# Nanobody variants against dihydroneopterin aldolase

The target is dihydroneopterin aldolase.

Target sequence: MDTVFIEGLEVDTLIGAYDWERGIRQCLRLDLTFGWDIRPAAENDELEKALDYAEVTVAIDRFAQASRFELVETFAECLAAGLMNQFGIPWLRLRVTKPGVNTRASALGVEIERGCR

Starting nanobody, numbered sequentially rather than by an antibody scheme: QVQLQESGGGLVQPGSSLRLSCAASGFTFGRYAMHWVRQAPGKGPEWVSIINNKGNYTNYATSVKGRFSISRDNPSKTLYLQMNSLRPEDSAVYYCARGFFFPDVPGEILLIDYRGQGTQVTVSS

Backbone model:
């Protein structure tokens, strides 16, 4: 299956379980790959048959701005489900990266895959 | 230009039904989830319902679940809200809206980017 991707999308959100995390917004890096057959749109250069990645980006940013999750796992799960439902995306891969504050790692996060390819 | 035009409102008695319609133009209607939002006098906006681009996912505010039904017809670029068993507390201006809703978070994650002029629904005993 063909894919459309958004890499390195940075969003600010409330994330993390520690008290100091509940009072500040942190930057998450999102890397997304969407299963999408691009041939129907490309056949006659028809915008309405393409996945509108600009609108997907707006939805992701607004989701992050409204979100107050403690776990990156929950953030990733809810974002994936919402995007698939609202945009009719049959499959996606989502990597959510959080800065490695107070760890030896530079970053940590989750990567999930949902749907059928 | 995104344009959304609602119709079908009116004055009805409690227990009555109404069907609202919304004609959409200026965007590719079948690519977007659509919503109904209402606003009663002196109150803030209240989200009512969502339908996704394909029409195979719907959700409703608790206050209307079981009484209201959202639907769409993508070929005619029209959104509908069937309102049954209407109550005085359903009285409001009803807006057709384009935006985003994420079902696994609180209902406060409804971000409307465009809405119409609205249609008045008045339920009076």
């Amino acid at each position: 299956m063909d894919t459309v991707f958004i890499e390195g999308l940075e969003v600010d959100t409330l994330i993390g379980a520690y008290d100091w995390e509940r009072g500040i917004r942190q930057c998450l890096r999102l890397d997304l790959t969407f299963g999408w057959d691009i041939r129907p749109a490309a056949e006659n250069d028809e915008l309405e048959k393409a996945l509108d990645y600009a609108e997907v980006t707006v939805a992701i940013d607004r989701f992050a701005q409204a979100s107050r999750f403690e776990l990156v796992e929950t953030f990733a799960e809810c974002l994936a489900a919402g995007l698939m439902n609202q945009f009719g995306i049959p499959w996606l891969r989502l990597r959510v990266t959080k800065p490695g504050v107070n760890t030896r790692a530079s970053a940590l996060g989750v990567e999930i895959e949902r749907g059928c390819r | 230009q995104v344009q959304l035009q609602e119709s079908g409102g009116g004055l009805v008695q409690p227990g009555s039904s109404l069907r609202l319609s919304c004609a959409a133009s200026g965007f590719t209607f079948g690519r977007y989830a659509m919503h109904w939002v209402r606003q009663a006098p002196g109150k803030g906006p209240e989200w009512v319902s969502i339908i996704n681009n394909k029409g195979n996912y719907t959700n409703y505010a608790t206050s209307v679940k079981g009484r209201f039904s959202i639907s769409r017809d993508n070929p005619s670029k029209t959104l509908y809200l069937q309102m049954n068993s209407l109550r005085p507390e359903d009285s409001a201006v009803y807006y057709c809206a384009r935006g985003f809703f994420f079902p696994d978070v609180p209902g406060e994650i409804l971000l409307i980017d465009y809405r119409g002029q609205g249609t008045q629904v008045t339920v009076s005993s």

Every judgment of binding here rests on a predicted interface, with structures and outcomes alike computed rather than measured.

## Round 1: P103F/L111K

Two mutations alter the nanobody's CDR3, where Pro103 has no consistent target contact and Leu111 rests against the target's Arg62. The pair gives a large predicted loss, and the starting design remains the parent. No reliable pose emerges. Lysine may be repelled by Arg62, or phenylalanine may disturb the loop, but their effects cannot be separated.

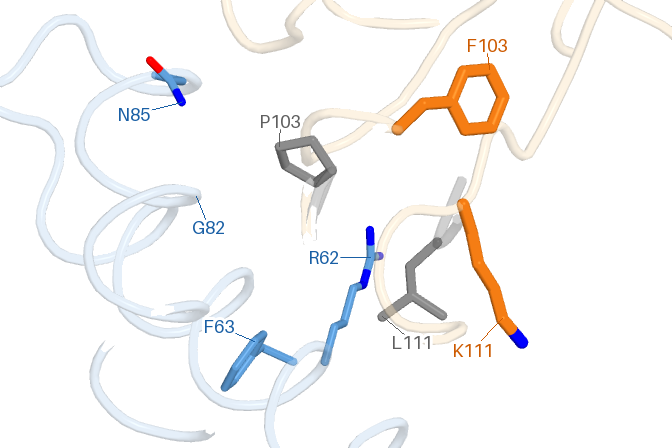
P103F/L111K near target Arg62, Phe63, Gly82 and Asn85, with old side chains in gray, new ones in orange and target residues in blue. In every panel, a dashed line is a polar contact in that particular model; the text follows the consensus of the predictions, so the two can differ.

## Round 2: I112D

Aspartate replaces CDR3's Ile112, which only grazes target Arg62. The mutation is expected to reduce affinity and is set aside. The variant cannot be placed with confidence, despite offering a charge complementary to arginine. So faint an original contact explains little; isoleucine may instead support the loop's shape.

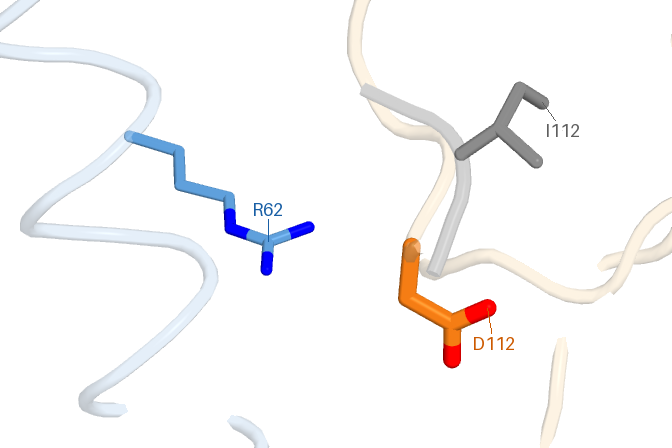
I112D beside target Arg62, with the variant laid onto the parent's pose.

## Round 3: I50Y

In CDR2, Ile50 lies against target Gln86 and becomes tyrosine. The modelled interface deteriorates sharply, so the parent keeps isoleucine. The new contacts are uncertain, but an aromatic ring may be too large for the space beside Gln86.

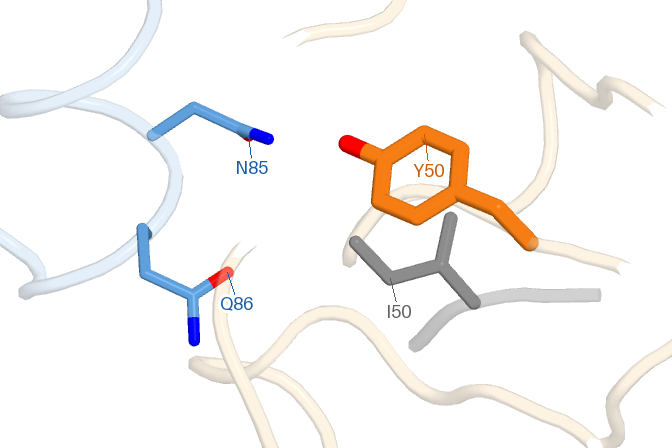
I50Y with target Asn85 and Gln86.

## Round 4: F102W

Phe102 of CDR3, nestled among target Ala59, Phe63, Leu79 and Gly82, is enlarged to tryptophan. This is predicted to be damaging, and phenylalanine stays. There is no dependable pose to inspect. The hydrophobic patch on these helices probably fits a single ring better than the broader indole.

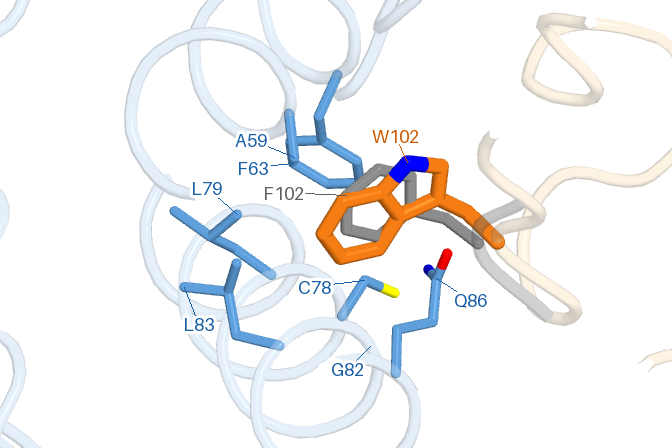
F102W among target Ala59, Phe63, Cys78, Leu79, Gly82, Leu83 and Gln86.

## Round 5: T28Y/A33S

Both mutations fall in CDR1, where Thr28 contacts target Glu48 and Ala33 brushes target Gln86. Together they are predicted to be harmless but offer no advantage, leaving the parent unchanged. Tyr28 still meets Glu48, while Ser33 hydrogen-bonds to the backbone of Gln86. That bond may only repay the cost of taking polar groups out of water.

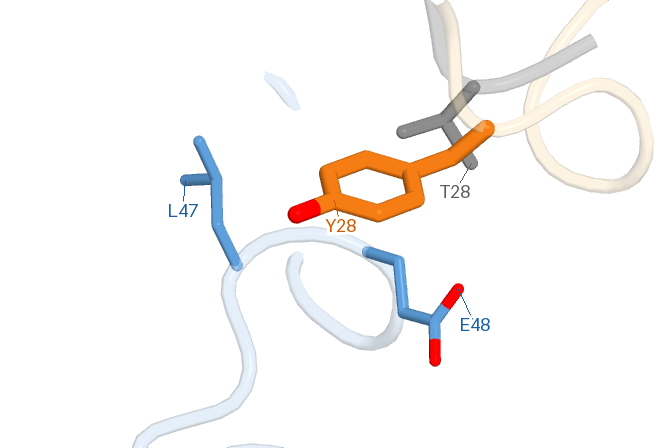
T28Y next to target Leu47 and Glu48.

## Round 6: F100T

Threonine takes the place of CDR3's Phe100, whose ring lies against target Val58, Ala59, Arg62 and Phe87. A large predicted loss follows, and the mutation is dropped. The variant has no well-defined binding mode, plausibly because a short, partly polar side chain cannot cover this largely nonpolar surface.

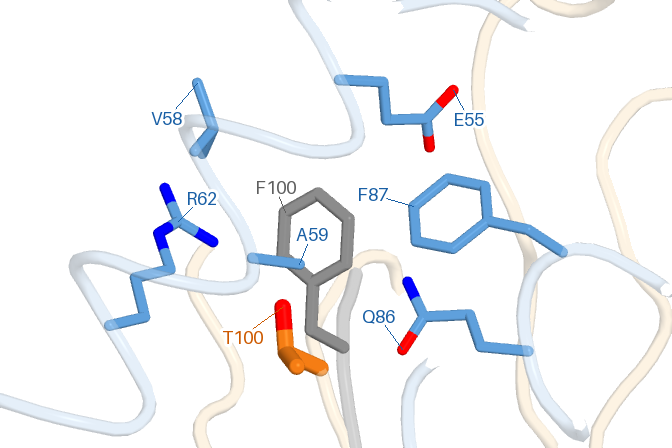
F100T surrounded by target Glu55, Val58, Ala59, Arg62, Gln86 and Phe87.

## Round 7: I112Y

The binder's Ile112, in marginal contact with target Arg62, now becomes tyrosine. The mutation is predicted to be harmful and is not kept. Again the pose is unresolved. With both an acid and an aromatic disfavored, the loop may need a compact aliphatic residue here.

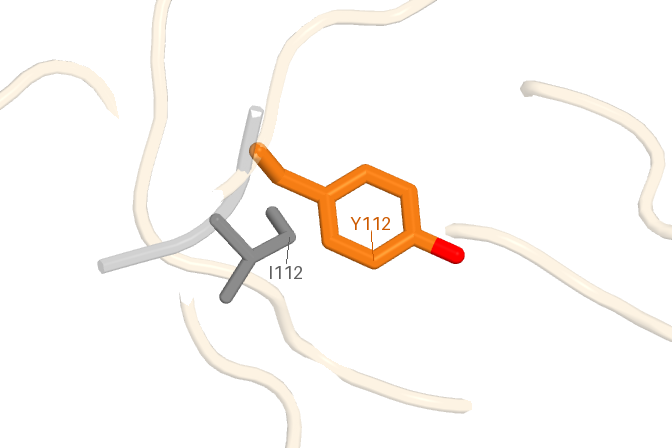
I112Y, with no target residue near enough to draw.

## Round 8: L110I

Leu110 in CDR3, which makes no lasting contact with the target, is exchanged for its isomer isoleucine. The modelled interface improves, and this variant becomes the parent.

The pose shifts, with Ile110 meeting target Gln65 and Ala66 and hydrogen-bonding through its backbone to Arg62. Binder Lys54 gains a hydrogen bond to target Asn85, and binder Phe100 reaches Gln86. The binder's Arg31 leaves target Glu48 and its salt bridge with Asp52, and its backbone bonds to Gln86. Branching closer to the main chain may favor a loop shape that seats differently on the helices.

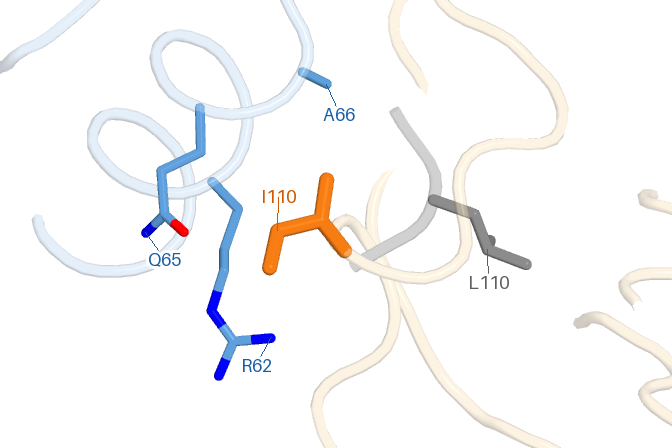
L110I with target Arg62, Gln65 and Ala66, the old binder laid onto the new pose.

## Round 9: E108S

In the parent, CDR3's Glu108 touches target Ala66 and forms a salt bridge with Arg68. Serine in its place is expected to reduce affinity greatly, so the parent stands. Serine cannot make that bridge, but with no trustworthy pose it is unclear whether the missing charge or an altered loop is responsible.

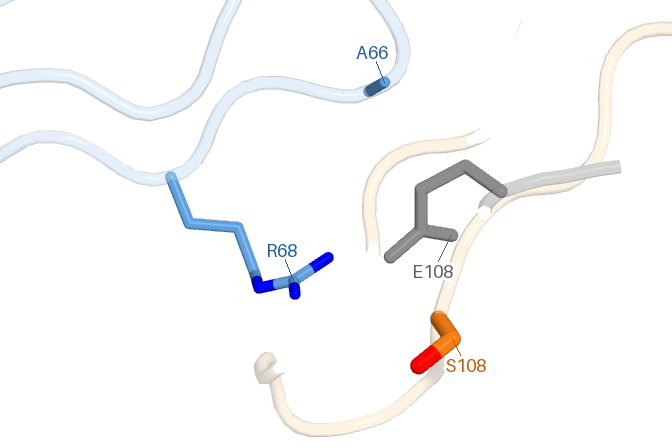
E108S near target Ala66 and Arg68, with the variant laid onto the parent's pose.

## Round 10: D104G

Glycine replaces Asp104, a CDR3 residue lying against target Phe69 and Cys78. The result is a predicted gain, carried forward alongside L110I. Gly104 only skims Phe69, but its neighbors make new contacts: Pro103 with target Ala81, and Val105 with Phe69. Removing a charge from nonpolar surroundings, or freeing the backbone, probably lets the loop settle closer.

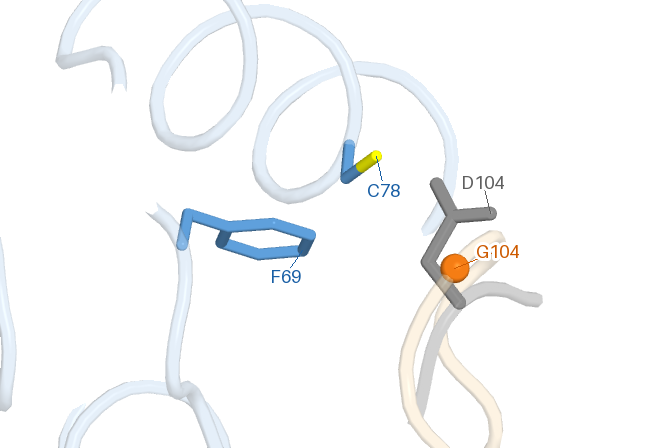
D104G beside target Phe69 and Cys78.

## Round 11: L111G

Glycine replaces Leu111, a CDR3 residue now resting on target Arg62 and Ala66. This is predicted to be severely damaging, and leucine is retained. Gly111 hardly reaches Arg62. Elsewhere, binder Asn53 loses its hydrogen bond to the target's Asn85 backbone, and binder Pro103 and Glu108 part from Ala81 and Arg68, respectively. Such scattered losses suggest that leucine both covers the helix and steadies the loop.

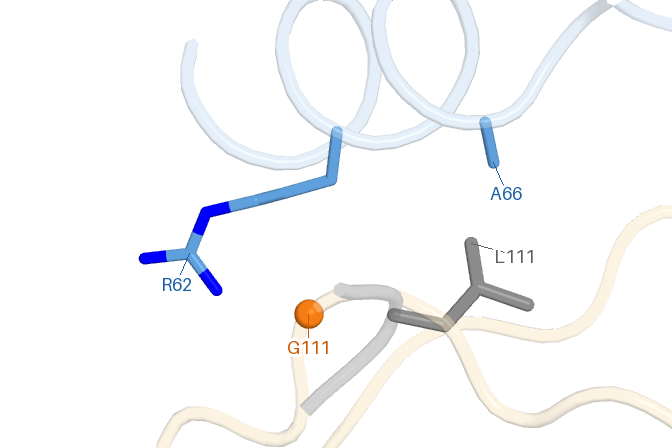
L111G with target Arg62 and Ala66.

## Round 12: R98Q/F100E

Two CDR3 residues change: Arg98, salt-bridged to target Glu55, and Phe100, in contact with target Val58, Ala59, Arg62 and Gln86. The modelled interface deteriorates badly, and neither mutation is kept.

Gln98 finds no stable partner, while Glu100 forms a salt bridge with Arg62 but no longer covers Val58. The nanobody shifts, gaining contacts through Trp47, Ile50 and Tyr57 but losing hydrogen bonds from Tyr32 to target Glu55 and from Asn53 to target Asn85. The new charge pair apparently cannot make up for the old bridge and the ring, though each mutation's share is unknown.

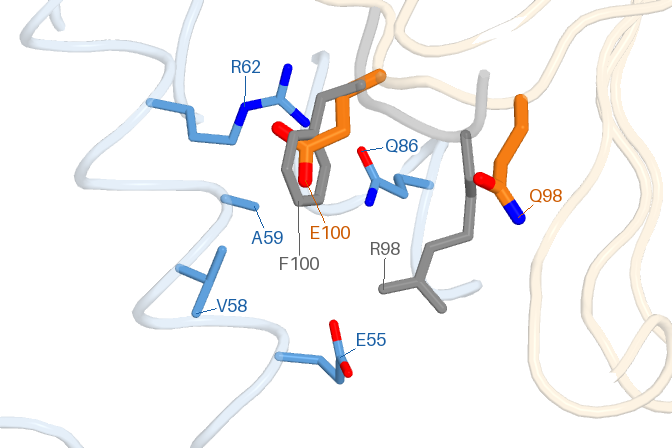
R98Q/F100E among target Glu55, Val58, Ala59, Arg62 and Gln86.

## Round 13: E108S/I110D

This round changes binder Glu108, paired with target Arg68, and binder Ile110, which contacts Gln65 and Ala66 and bonds through its backbone to Arg62. The combination is predicted to be advantageous and becomes the parent.

Ser108 just brushes Ala66, and Asp110 stays against Gln65 and Ala66 without the backbone bond. Binder Arg31 now leans on target Gln86, while binder Asn53 loses its bond to the Asn85 backbone. These contacts do not explain the gain. Asp110 may restore the loop's negative charge near the target's arginines, but D104G has also entered since round 9, so neither mutation can be credited alone.

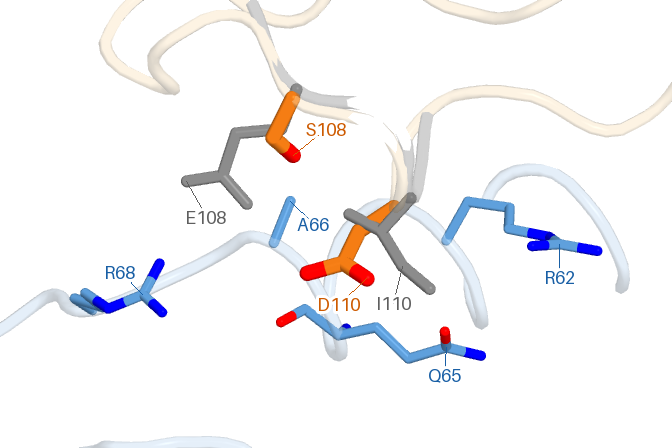
E108S/I110D with target Arg62, Gln65, Ala66 and Arg68.

## Round 14: R98H

The binder's Arg98, still forming its salt bridge with target Glu55, is mutated to histidine. The predicted loss is large, and arginine stays. No convincing pose is found. Shorter and mostly neutral, histidine probably cannot sustain the bridge, much as glutamine does not in round 12.

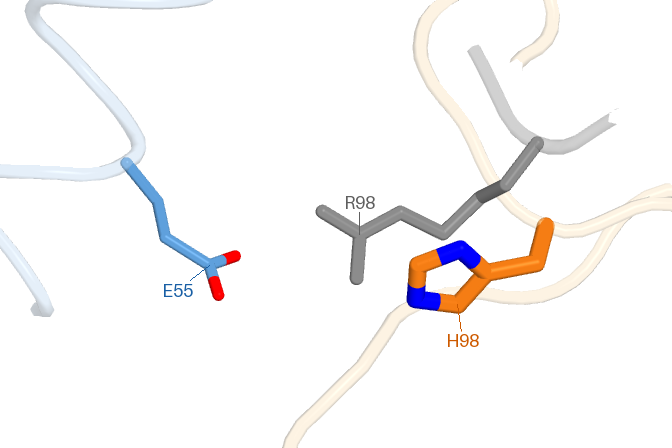
R98H beside target Glu55.

## Round 15: I112Q

Glutamine replaces binder Ile112, whose backbone now hydrogen-bonds to target Arg62. The mutation is expected to reduce affinity substantially and is discarded. Gln112 makes no persistent contact, and binder Lys54, Pro103 and Asp110 lose their respective links to target Asn85, Ala81 and Gln65. Since the original bond uses the backbone, the isoleucine side chain likely acts by holding CDR3 in position.

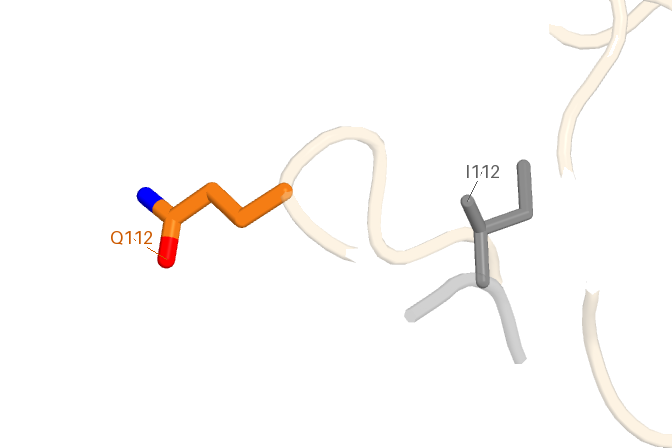
I112Q, with the old binder laid onto the new pose and no target residue close enough to draw.

## Round 16: R31K/P103A

Arg31 in CDR1 contacts target Gln86, and Pro103 in CDR3 contacts target Ala81. Changing them to lysine and alanine is predicted to be tolerated, with essentially no difference, so the parent is retained. Lys31 bonds to Gln86 through its backbone, Ala103 lightly touches target Cys78, and binder Phe102 loses contact with target Leu83. These changes may be minor or may offset each other.

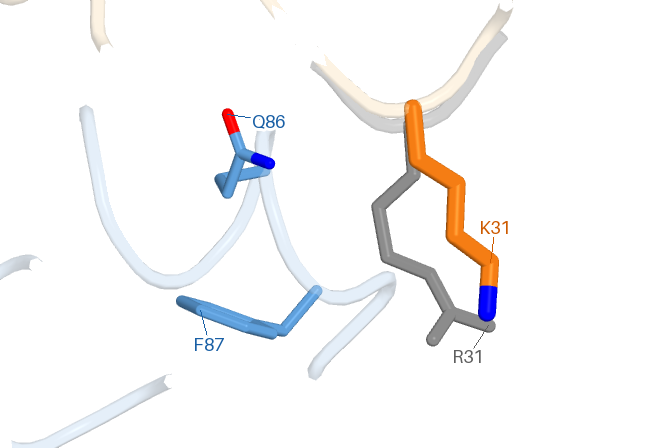
R31K near target Gln86 and Phe87.

## The best design and what the target wants

The best design is the round 13 variant, D104G/E108S/L110D relative to the start, over which it shows a large predicted gain. Its interface is modelled with confidence.

Final sequence: QVQLQESGGGLVQPGSSLRLSCAASGFTFGRYAMHWVRQAPGKGPEWVSIINNKGNYTNYATSVKGRFSISRDNPSKTLYLQMNSLRPEDSAVYYCARGFFFPGVPGSIDLIDYRGQGTQVTVSS

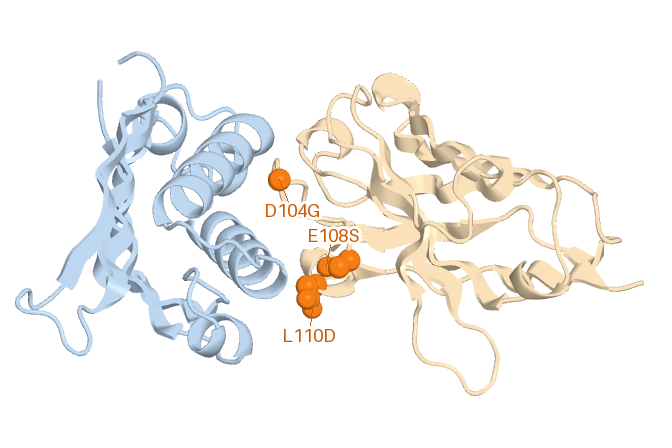
The whole final complex, with the target in pale blue, the binder in pale orange and side chains that differ from the start as orange spheres.

The predictions favor a CDR3 that lays hydrophobic side chains across the target's helices. Binder Phe100 covers target Val58, Ala59, Arg62 and Gln86, while binder Phe102 sits among Ala59, Phe63, Leu79, Gly82 and Leu83. Phenylalanine is the preferred residue among those tried at both positions. Binder Val105, never varied, extends this surface to target Phe63, Ala66 and Phe69.

Around that core, they favor arginine at binder position 98 to pair with target Glu55, glycine at 104, and aliphatic residues at 111 and 112, which probably brace the loop. Ser108 is favored together with Asp110 in the Gly104 background. CDR2's Asn53 and Lys54 hydrogen-bond to target Asn85, and binder Asp113 remains near the like-charged Glu55; these positions are untested. CDR1 appears more permissive, although its mutations are examined only in paired changes.

The predictions argue against tyrosine at binder position 50, tryptophan at 102, a small polar residue at 100, removing the charge at 98 or the side chain at 111, and acidic, amide or aromatic replacements at 112. They also caution against judging a mutation by one contact: an added hydrogen bond or salt bridge need not bring a predicted gain, and a residue that scarcely meets the target can still matter greatly.